# Mutating a minibinder against an MXAN-0049 immunity protein

The surface this binder covers is partly helical, with an exposed methionine and tryptophan, and partly made of loops that mix hydrophobic and charged side chains. It belongs to an Immunity MXAN-0049 protein domain-containing protein from Cystobacterineae. All structures and outcomes here are computed predictions, with no binding measurements behind them.

Target sequence: MRFFLLDVLGNVNDRSRCVIHDFVKGIEMSAWKVGAGKRVGAEYPQDAKIYMSKESPGIKLADQLSTVRNMLIVSSKFRALIEKHATNDIEYLPFTLYDHRKRVYSQDYSIINPIGTFDCLDFKASSIVWEDEAKQSGRIVSLQKRVLDRKKLENAPQLFRIDQAPDSYVVRLELAKEISALKLSNVFWSELDINDKARLP

Starting minibinder, 83 residues: MKSLEELKKEFLEKLELFSKLKEKEYQEALEKVLEYYGIKLGEDMEAVFESFSYKDLKEGVSYFNYIYSYFGKYQAFKLRRAA

In silico complex, binder last:
Amino acid sequence: MRFFLLDVLGNVNDRSRCVIHDFVKGIEMSAWKVGAGKRVGAEYPQDAKIYMSKESPGIKLADQLSTVRNMLIVSSKFRALIEKHATNDIEYLPFTLYDHRKRVYSQDYSIINPIGTFDCLDFKASSIVWEDEAKQSGRIVSLQKRVLDRKKLENAPQLFRIDQAPDSYVVRLELAKEISALKLSNVFWSELDINDKARLP
Amino acid sequence: MKSLEELKKEFLEKLELFSKLKEKEYQEALEKVLEYYGIKLGEDMEAVFESFSYKDLKEGVSYFNYIYSYFGKYQAFKLRRAA
């Protein structure tokens, strides 16, 4: 079993690429839901709009759009792979992308919001900075080294967020192979480490 | 689960923090919160909170935390482009 952490920034060195800086117009106060795996639901407008930012003038599209927000934005082709392989609760949030002249540029994109998180961290093997100064309680402020617990991964979904790190997007090997086979553009990832049973006390 | 009083305290702490941060993104986020909740900086927040539900406080705090986390991603974007 192998797992890969998606990079939502992508190839931002290519300045010809579209980079999304803004959330859906009119519901900016709900953006945190997409970063936390909370359902946007009925608040999501029927004609959702995202505008390109003047800060990133490039307009070249890809199967995954680079974004400075904690969200996963994918083409219909990539979405179809997710729908085919993922069995967990995922909210799909389509939107119309508008260019720098406020004209319709694409209707091919959706924000992917996996609902909830999956408890899969090995807390002993991971390097964690906790919010509480004296105790090991509260939120994780920083997860400097991510190590997954093999015993918790047997039933892991094909696309999920790591519990305690909900701004993450993890793909399982089967889905990662399909992404590679279709040569989906601007999709980058790093493989996550899994603990070794011989190292467990 | 945080108490109502803990959420009020955290909401106030976030308002104060964001009012001191110079980056435009934090200033814009602060202004959106103020507009959404009908708050003016410097007013009596105990009186303002009388109209807030637990949900209002939790969502406001969640939005501030989201924007604070966003700044780290934005810095990574700028560093990656500078390389």

The binder's helix 4 runs from the target's helical patch at M29 and W32 to the loops bearing V12, V68 and R69. Helix 2 lies alongside, against target E28 and M29. Each variant mutates the current lead, initially the starting design, and its mutations carry forward only if it takes over.

## 1. Positions 77 and 81

With F to S at position 77 and R to Y at position 81, the binder is predicted to bind far more weakly. In the lead, F77 nestles among target V12, V19, H21 and V68, while R81 hydrogen-bonds to target S56 and the V12 backbone. The variant cannot be placed reliably, plausibly because both anchors change at once.

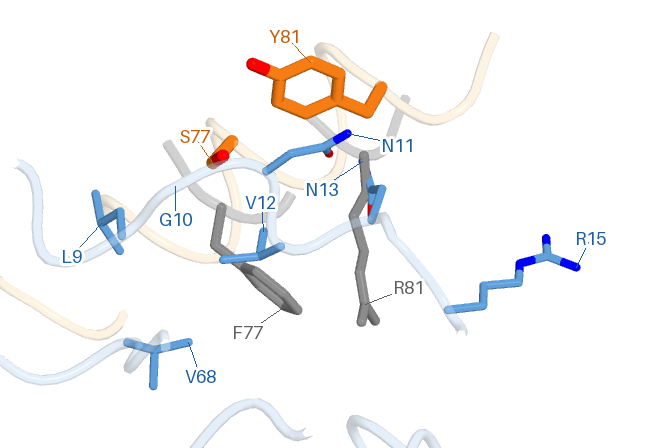
F to S at position 77 and R to Y at position 81, with old side chains gray, new ones orange, and target residues including V12, R15 and V68 blue. Dashes in these pictures mark polar contacts in a single prediction; the text follows the consensus of the predictions, so the two can differ.

## 2. Positions 73 and 81

K to E at position 73 plus R to L at position 81 gives much weaker predicted binding. The binder's K73 lies against target V8, L9 and V68, probably using its hydrocarbon stem. No dependable complex emerges, but glutamate would bring charge nearer that greasy patch, and leucine cannot supply arginine's side-chain hydrogen bonds.

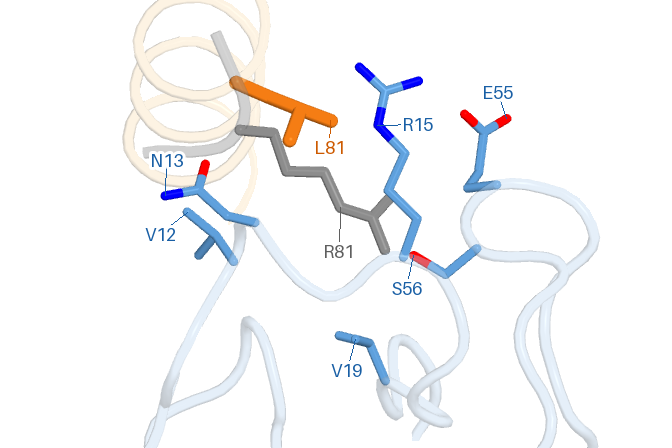
R to L at position 81, beside target V12, R15 and S56.

## 3. Positions 77 and 81

This variant, F to K at position 77 and R to K at position 81, is predicted to bind far more weakly. Its position on the target is uncertain. Keeping a positive charge at 81 is evidently insufficient when the ring at 77 also gives way to a charged chain.

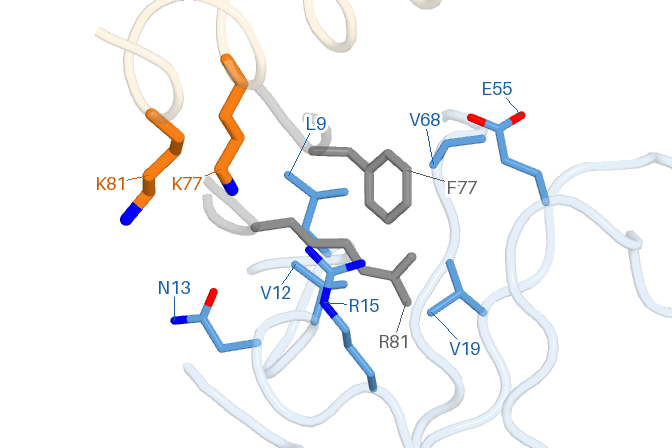
F to K at position 77 and R to K at position 81, overlaid on the earlier pose near target V12, R15 and V68.

## 4. Positions 63 and 77

Combining Y to E at position 63 with F to V at position 77 sharply weakens predicted binding. The binder's Y63 normally rests on target M29, so both ends of the interface lose a ring. Valine may be too short to replace F77, though there is no trustworthy arrangement to check.

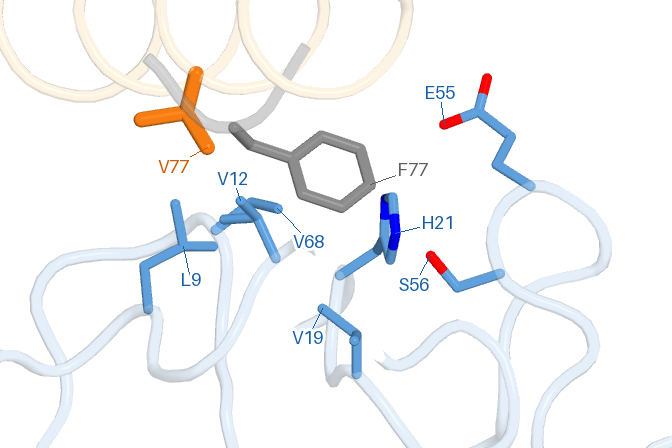
F to V at position 77, among target V12, V19, H21 and V68.

## 5. Positions 69 and 70

After S to T at position 69 and Y to E at position 70, the design is predicted to bind more weakly. Binder E70 gives up tyrosine's contact with target V68 but gains a salt bridge to R69 and a hydrogen bond to the N70 backbone. T69 loses serine's hydrogen bond to target N70. An attractive new charge pair does not guarantee a net gain.

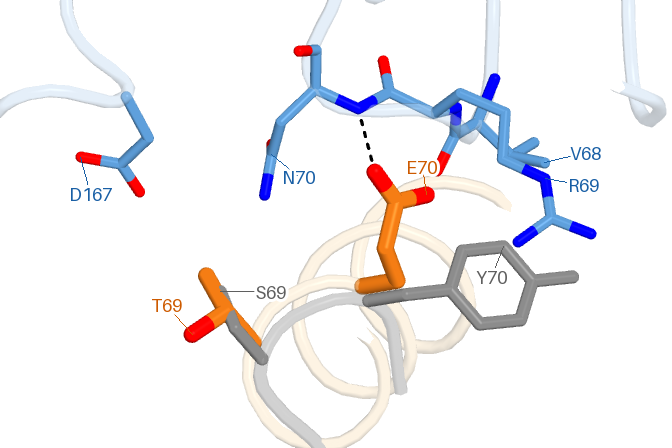
S to T at position 69 and Y to E at position 70, with target V68, R69 and N70.

## 6. Positions 74, 76 and 77

The mutations are Y to Q at position 74, A to L at position 76 and F to Y at position 77. Predicted binding weakens. Binder Y77 keeps the ring's contacts and hydrogen-bonds to target S56, and L76 settles against target L9. However, Q74 loses tyrosine's packing and hydrogen bond with target E55, and binder R81 loses its bond to the target's V12 backbone, which may outweigh those gains.

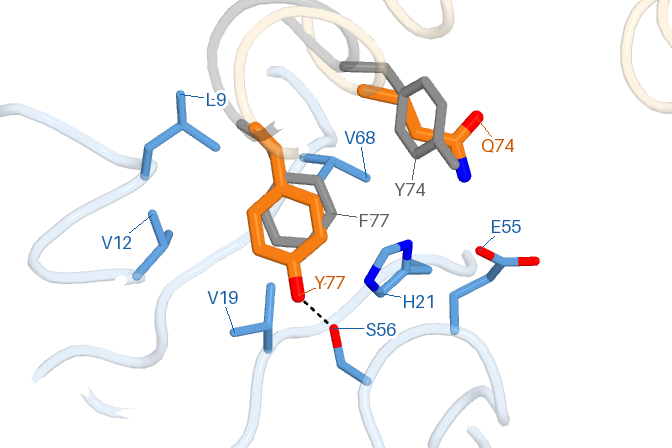
Y to Q at position 74 and F to Y at position 77, near target H21, E55 and S56.

## 7. Positions 73, 80 and 81

K to E at position 73, R to E at position 80 and R to K at position 81 yield a variant predicted to bind far more weakly. The lead's R80 forms a salt bridge with target D7 and hydrogen-bonds to the G10 backbone. Glutamate could repel D7 instead, although the variant's docking is too uncertain to confirm this.

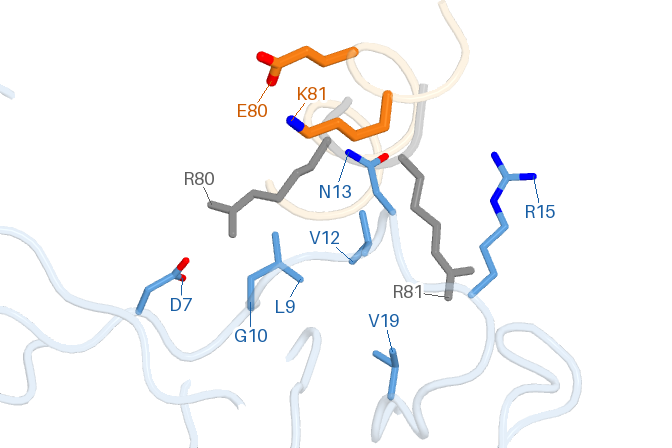
R to E at position 80 and R to K at position 81, with target D7, G10 and V12.

## 8. Positions 73 and 81

With just K to E at position 73 and R to K at position 81, predicted binding is again much weaker. Neither new residue keeps a consistent hold on the target's loops. This pair is therefore damaging even with the binder's R80 intact.

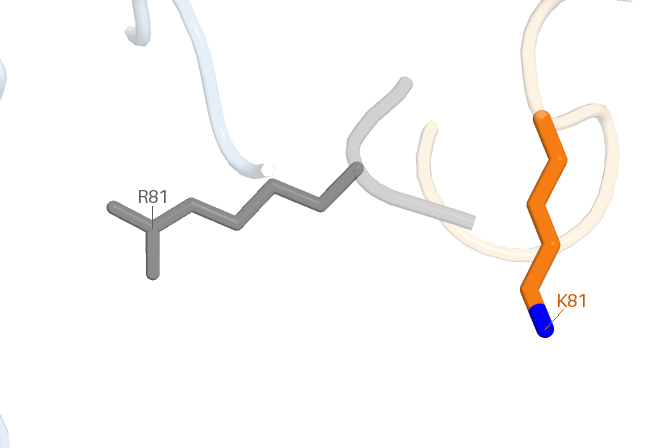
R to K at position 81, with the old binder overlaid on the new pose and no target residues drawn.

## 9. Positions 63, 74 and 77

Here Y to F at position 63 joins Y to K at position 74 and F to E at position 77, and the binder is predicted to bind far more weakly. No reliable binding mode appears. Lysine at 74 might seem a natural partner for target E55, but it removes a ring from target V68, while glutamate at 77 would face largely hydrophobic surroundings.

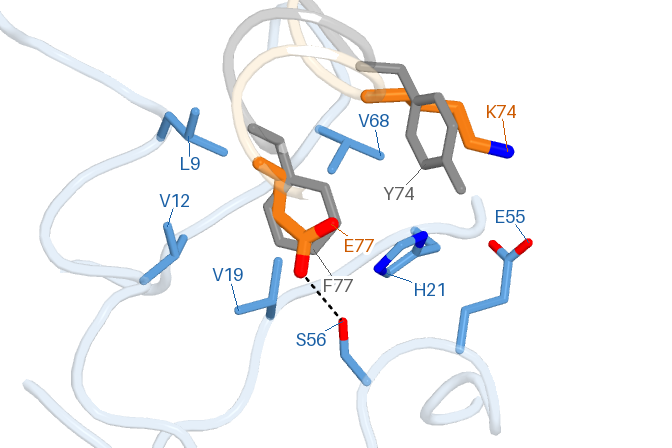
Y to K at position 74 and F to E at position 77, near target V19, E55 and V68.

## 10. Positions 33, 59 and 70

With V to F at position 33, E to D at position 59 and Y to T at position 70, the binder is predicted to bind far more tightly. This becomes the current lead. Binder T70 leaves target V68 but stays against R69 and adds a hydrogen bond to it. F33 and D59 retain their predecessors' contacts with target M29 and W32, respectively. A compact hydroxyl-bearing residue may suit R69, and aromatic rings often pair well with methionine, but the contributions cannot be separated.

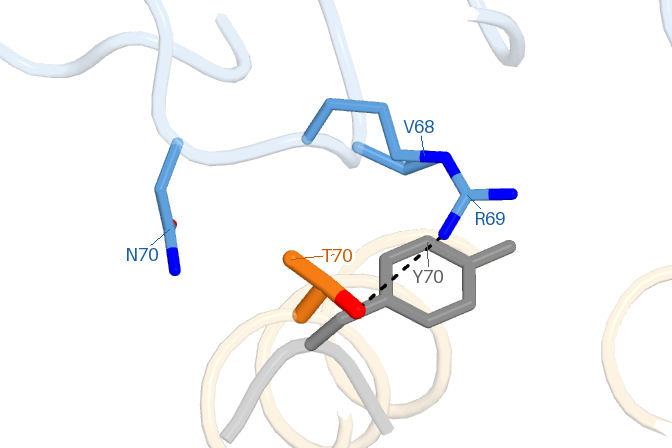
Y to T at position 70, beside target V68, R69 and N70.

## 11. Positions 25, 26 and 80

E to F at position 25, Y to W at position 26 and R to P at position 80 weaken predicted binding. The lead's E25 hydrogen bond to target H21 disappears, and neither new ring finds much to touch. P80 loses arginine's contacts with target D7, L9, G10 and V12, and proline may also distort helix 4.

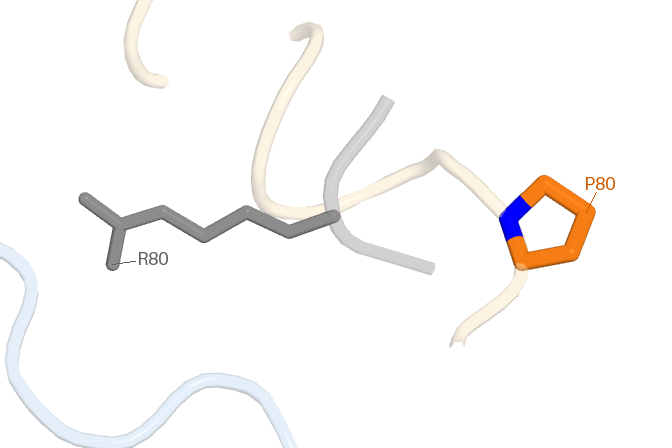
R to P at position 80, with the old binder superimposed on the new pose and no target residues drawn.

## 12. Positions 26 and 36

A variant carrying Y to E at position 26 and Y to S at position 36 is predicted to bind much more weakly. In the lead, Y26 only grazes target R69, while Y36 lies against target M29. Neither replacement maintains contact, suggesting that helix 2's rings matter, either directly or by supporting the fold.

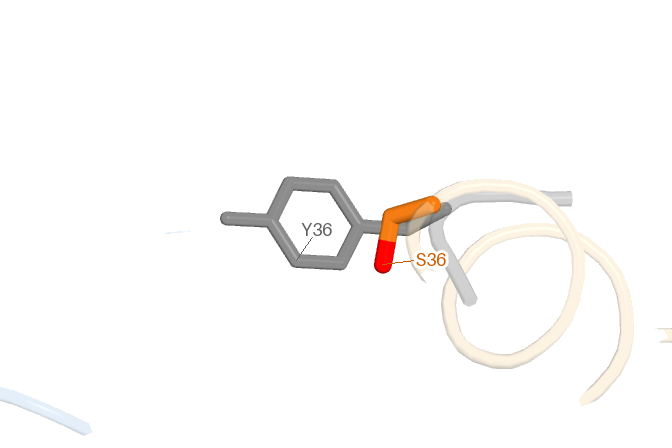
Y to S at position 36, with the old binder aligned to the new pose and no target residues drawn.

## 13. Positions 25 and 73

E to A at position 25 and K to L at position 73 give a variant predicted to bind more tightly, and it becomes the current lead. Binder L73 keeps lysine's contacts with target V8, L9 and V68 and adds N70. Leucine plausibly covers this patch without the cost of burying a charge. A25 gives up the hydrogen bond to target H21, and its share in the result is unknown.

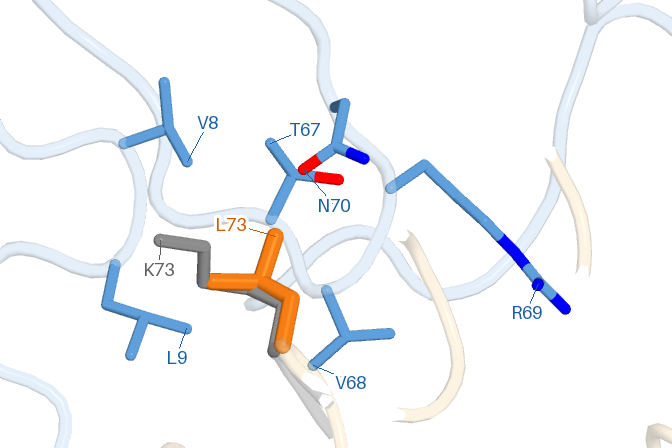
K to L at position 73, among target V8, L9, V68 and N70.

## 14. Positions 66, 69 and 81

Following Y to S at position 66, S to T at position 69 and R to L at position 81, predicted binding falls steeply. Binder S66 still touches target W32 but no longer reaches A31 or G35. T69 loses hydrogen bonds to target N70 and D167, and L81 loses those to target V12 and S56. Any of these losses could contribute.

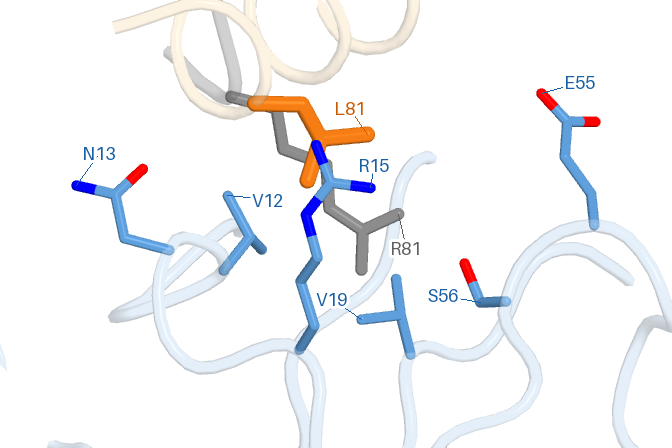
R to L at position 81, with target V12, R15 and S56.

## 15. Positions 26, 33 and 77

The combination of Y to F at position 26, F to N at position 33 and F to M at position 77 is predicted to bind more weakly. F26 lacks the hydroxyl of the lead's Y26, which now hydrogen-bonds to target R69, and N33 only brushes target M29. M77 holds target V12, H21 and V68 but misses L9 and V19, suggesting an incomplete substitute for the ring.

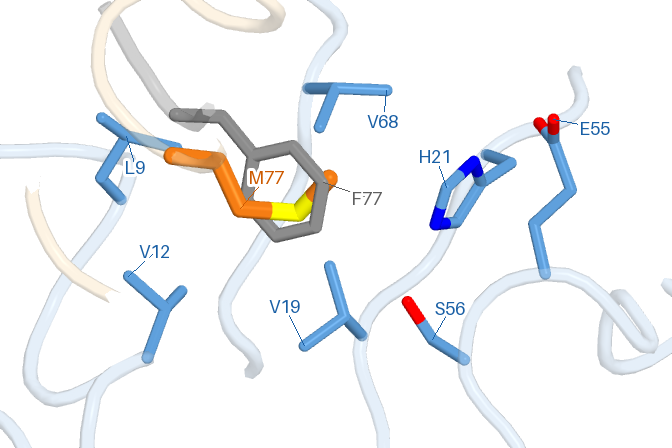
F to M at position 77, amid target L9, V12, V19, H21 and V68.

## 16. Positions 59 and 81

D to T at position 59 with R to V at position 81 makes predicted binding far weaker. Binder T59 loses aspartate's contact with target W32. V81 still touches target V12 and bonds to R15 through its own backbone, but that seems a poor exchange for arginine's hydrogen bonds.

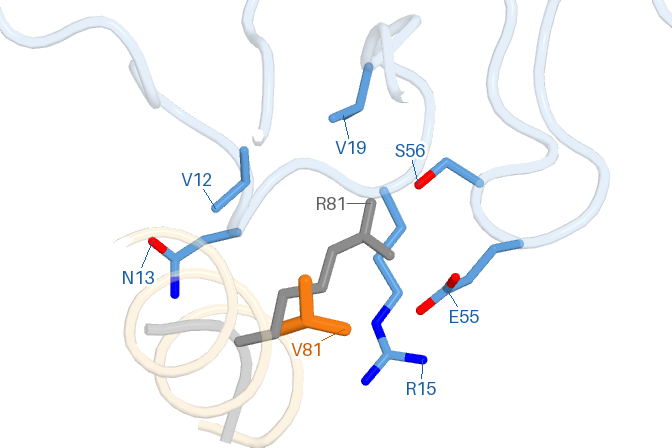
R to V at position 81, near target V12, R15 and S56.

## 17. Positions 33 and 62

With F to V at position 33 and S to D at position 62, the design is predicted to bind far more weakly. The two positions still touch target M29 and W32, so their own contacts explain little. Elsewhere, binder Y26, Y63 and S69 lose interactions with target R69, W32 and N70, respectively, perhaps reflecting a shifted interface.

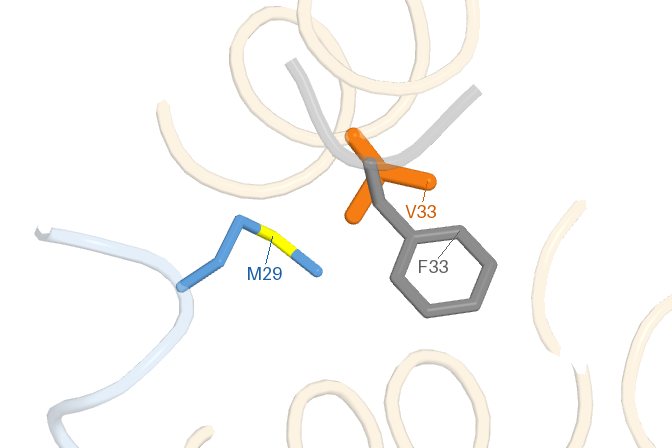
F to V at position 33, beside target M29.

## 18. Positions 36, 70 and 77

Y to K at position 36, T to Y at position 70 and F to K at position 77 greatly weaken predicted binding. Binder K36 still meets target M29, but Y70 loses threonine's hydrogen bond to target R69. K77 gains hydrogen bonds to target H21 and S56 while losing L9 and V19, probably an unfavorable trade in this greasy site.

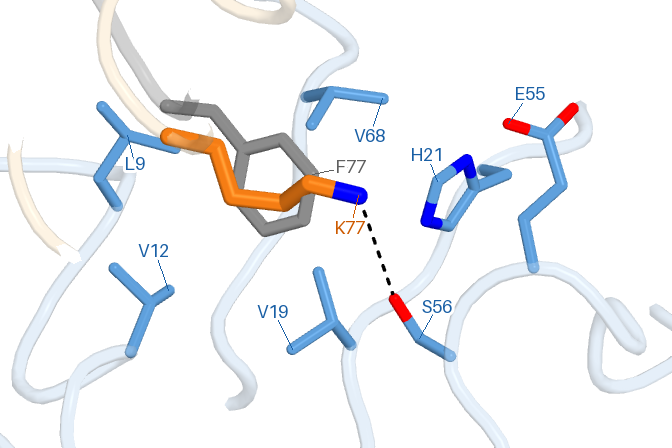
F to K at position 77, with target V12, H21, S56 and V68.

## What this target wants

The best design is variant 13, predicted to bind far more tightly than the start. It carries E to A at position 25, V to F at position 33, E to D at position 59, Y to T at position 70 and K to L at position 73.

Final sequence: MKSLEELKKEFLEKLELFSKLKEKAYQEALEKFLEYYGIKLGEDMEAVFESFSYKDLKDGVSYFNYIYSTFGLYQAFKLRRAA

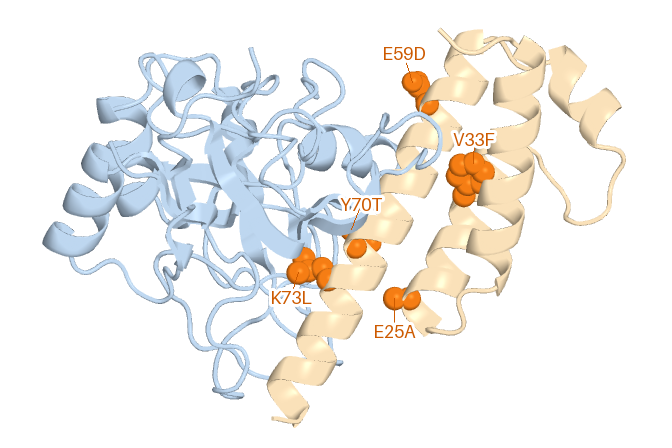
The final complex, with the target pale blue, the binder pale orange and side chains that differ from the start as orange spheres.

Every variant combines mutations, so preferences at individual positions are inferences. Over the target's hydrophobic loops, the predictions favor leucine at binder position 73 and phenylalanine at 77. Around these they favor specific polar partners: binder S69 for target N70 and D167, T70 and Y26 for target R69, Y74 for target E55, R80 for target D7, and R81 for target S56 and the V12 backbone.

On the helical patch, they favor binder rings at 33, 36, 63 and 66 around target M29 and W32, with the smaller D59 and S62 beside the tryptophan.

The predictions argue against glutamate at 73, small or charged residues at 77, and glutamate or proline at 80. They also favor leaving R81 alone: although it sits near the target's positively charged R15, every variant that replaces it, even with lysine, is predicted to bind far more weakly.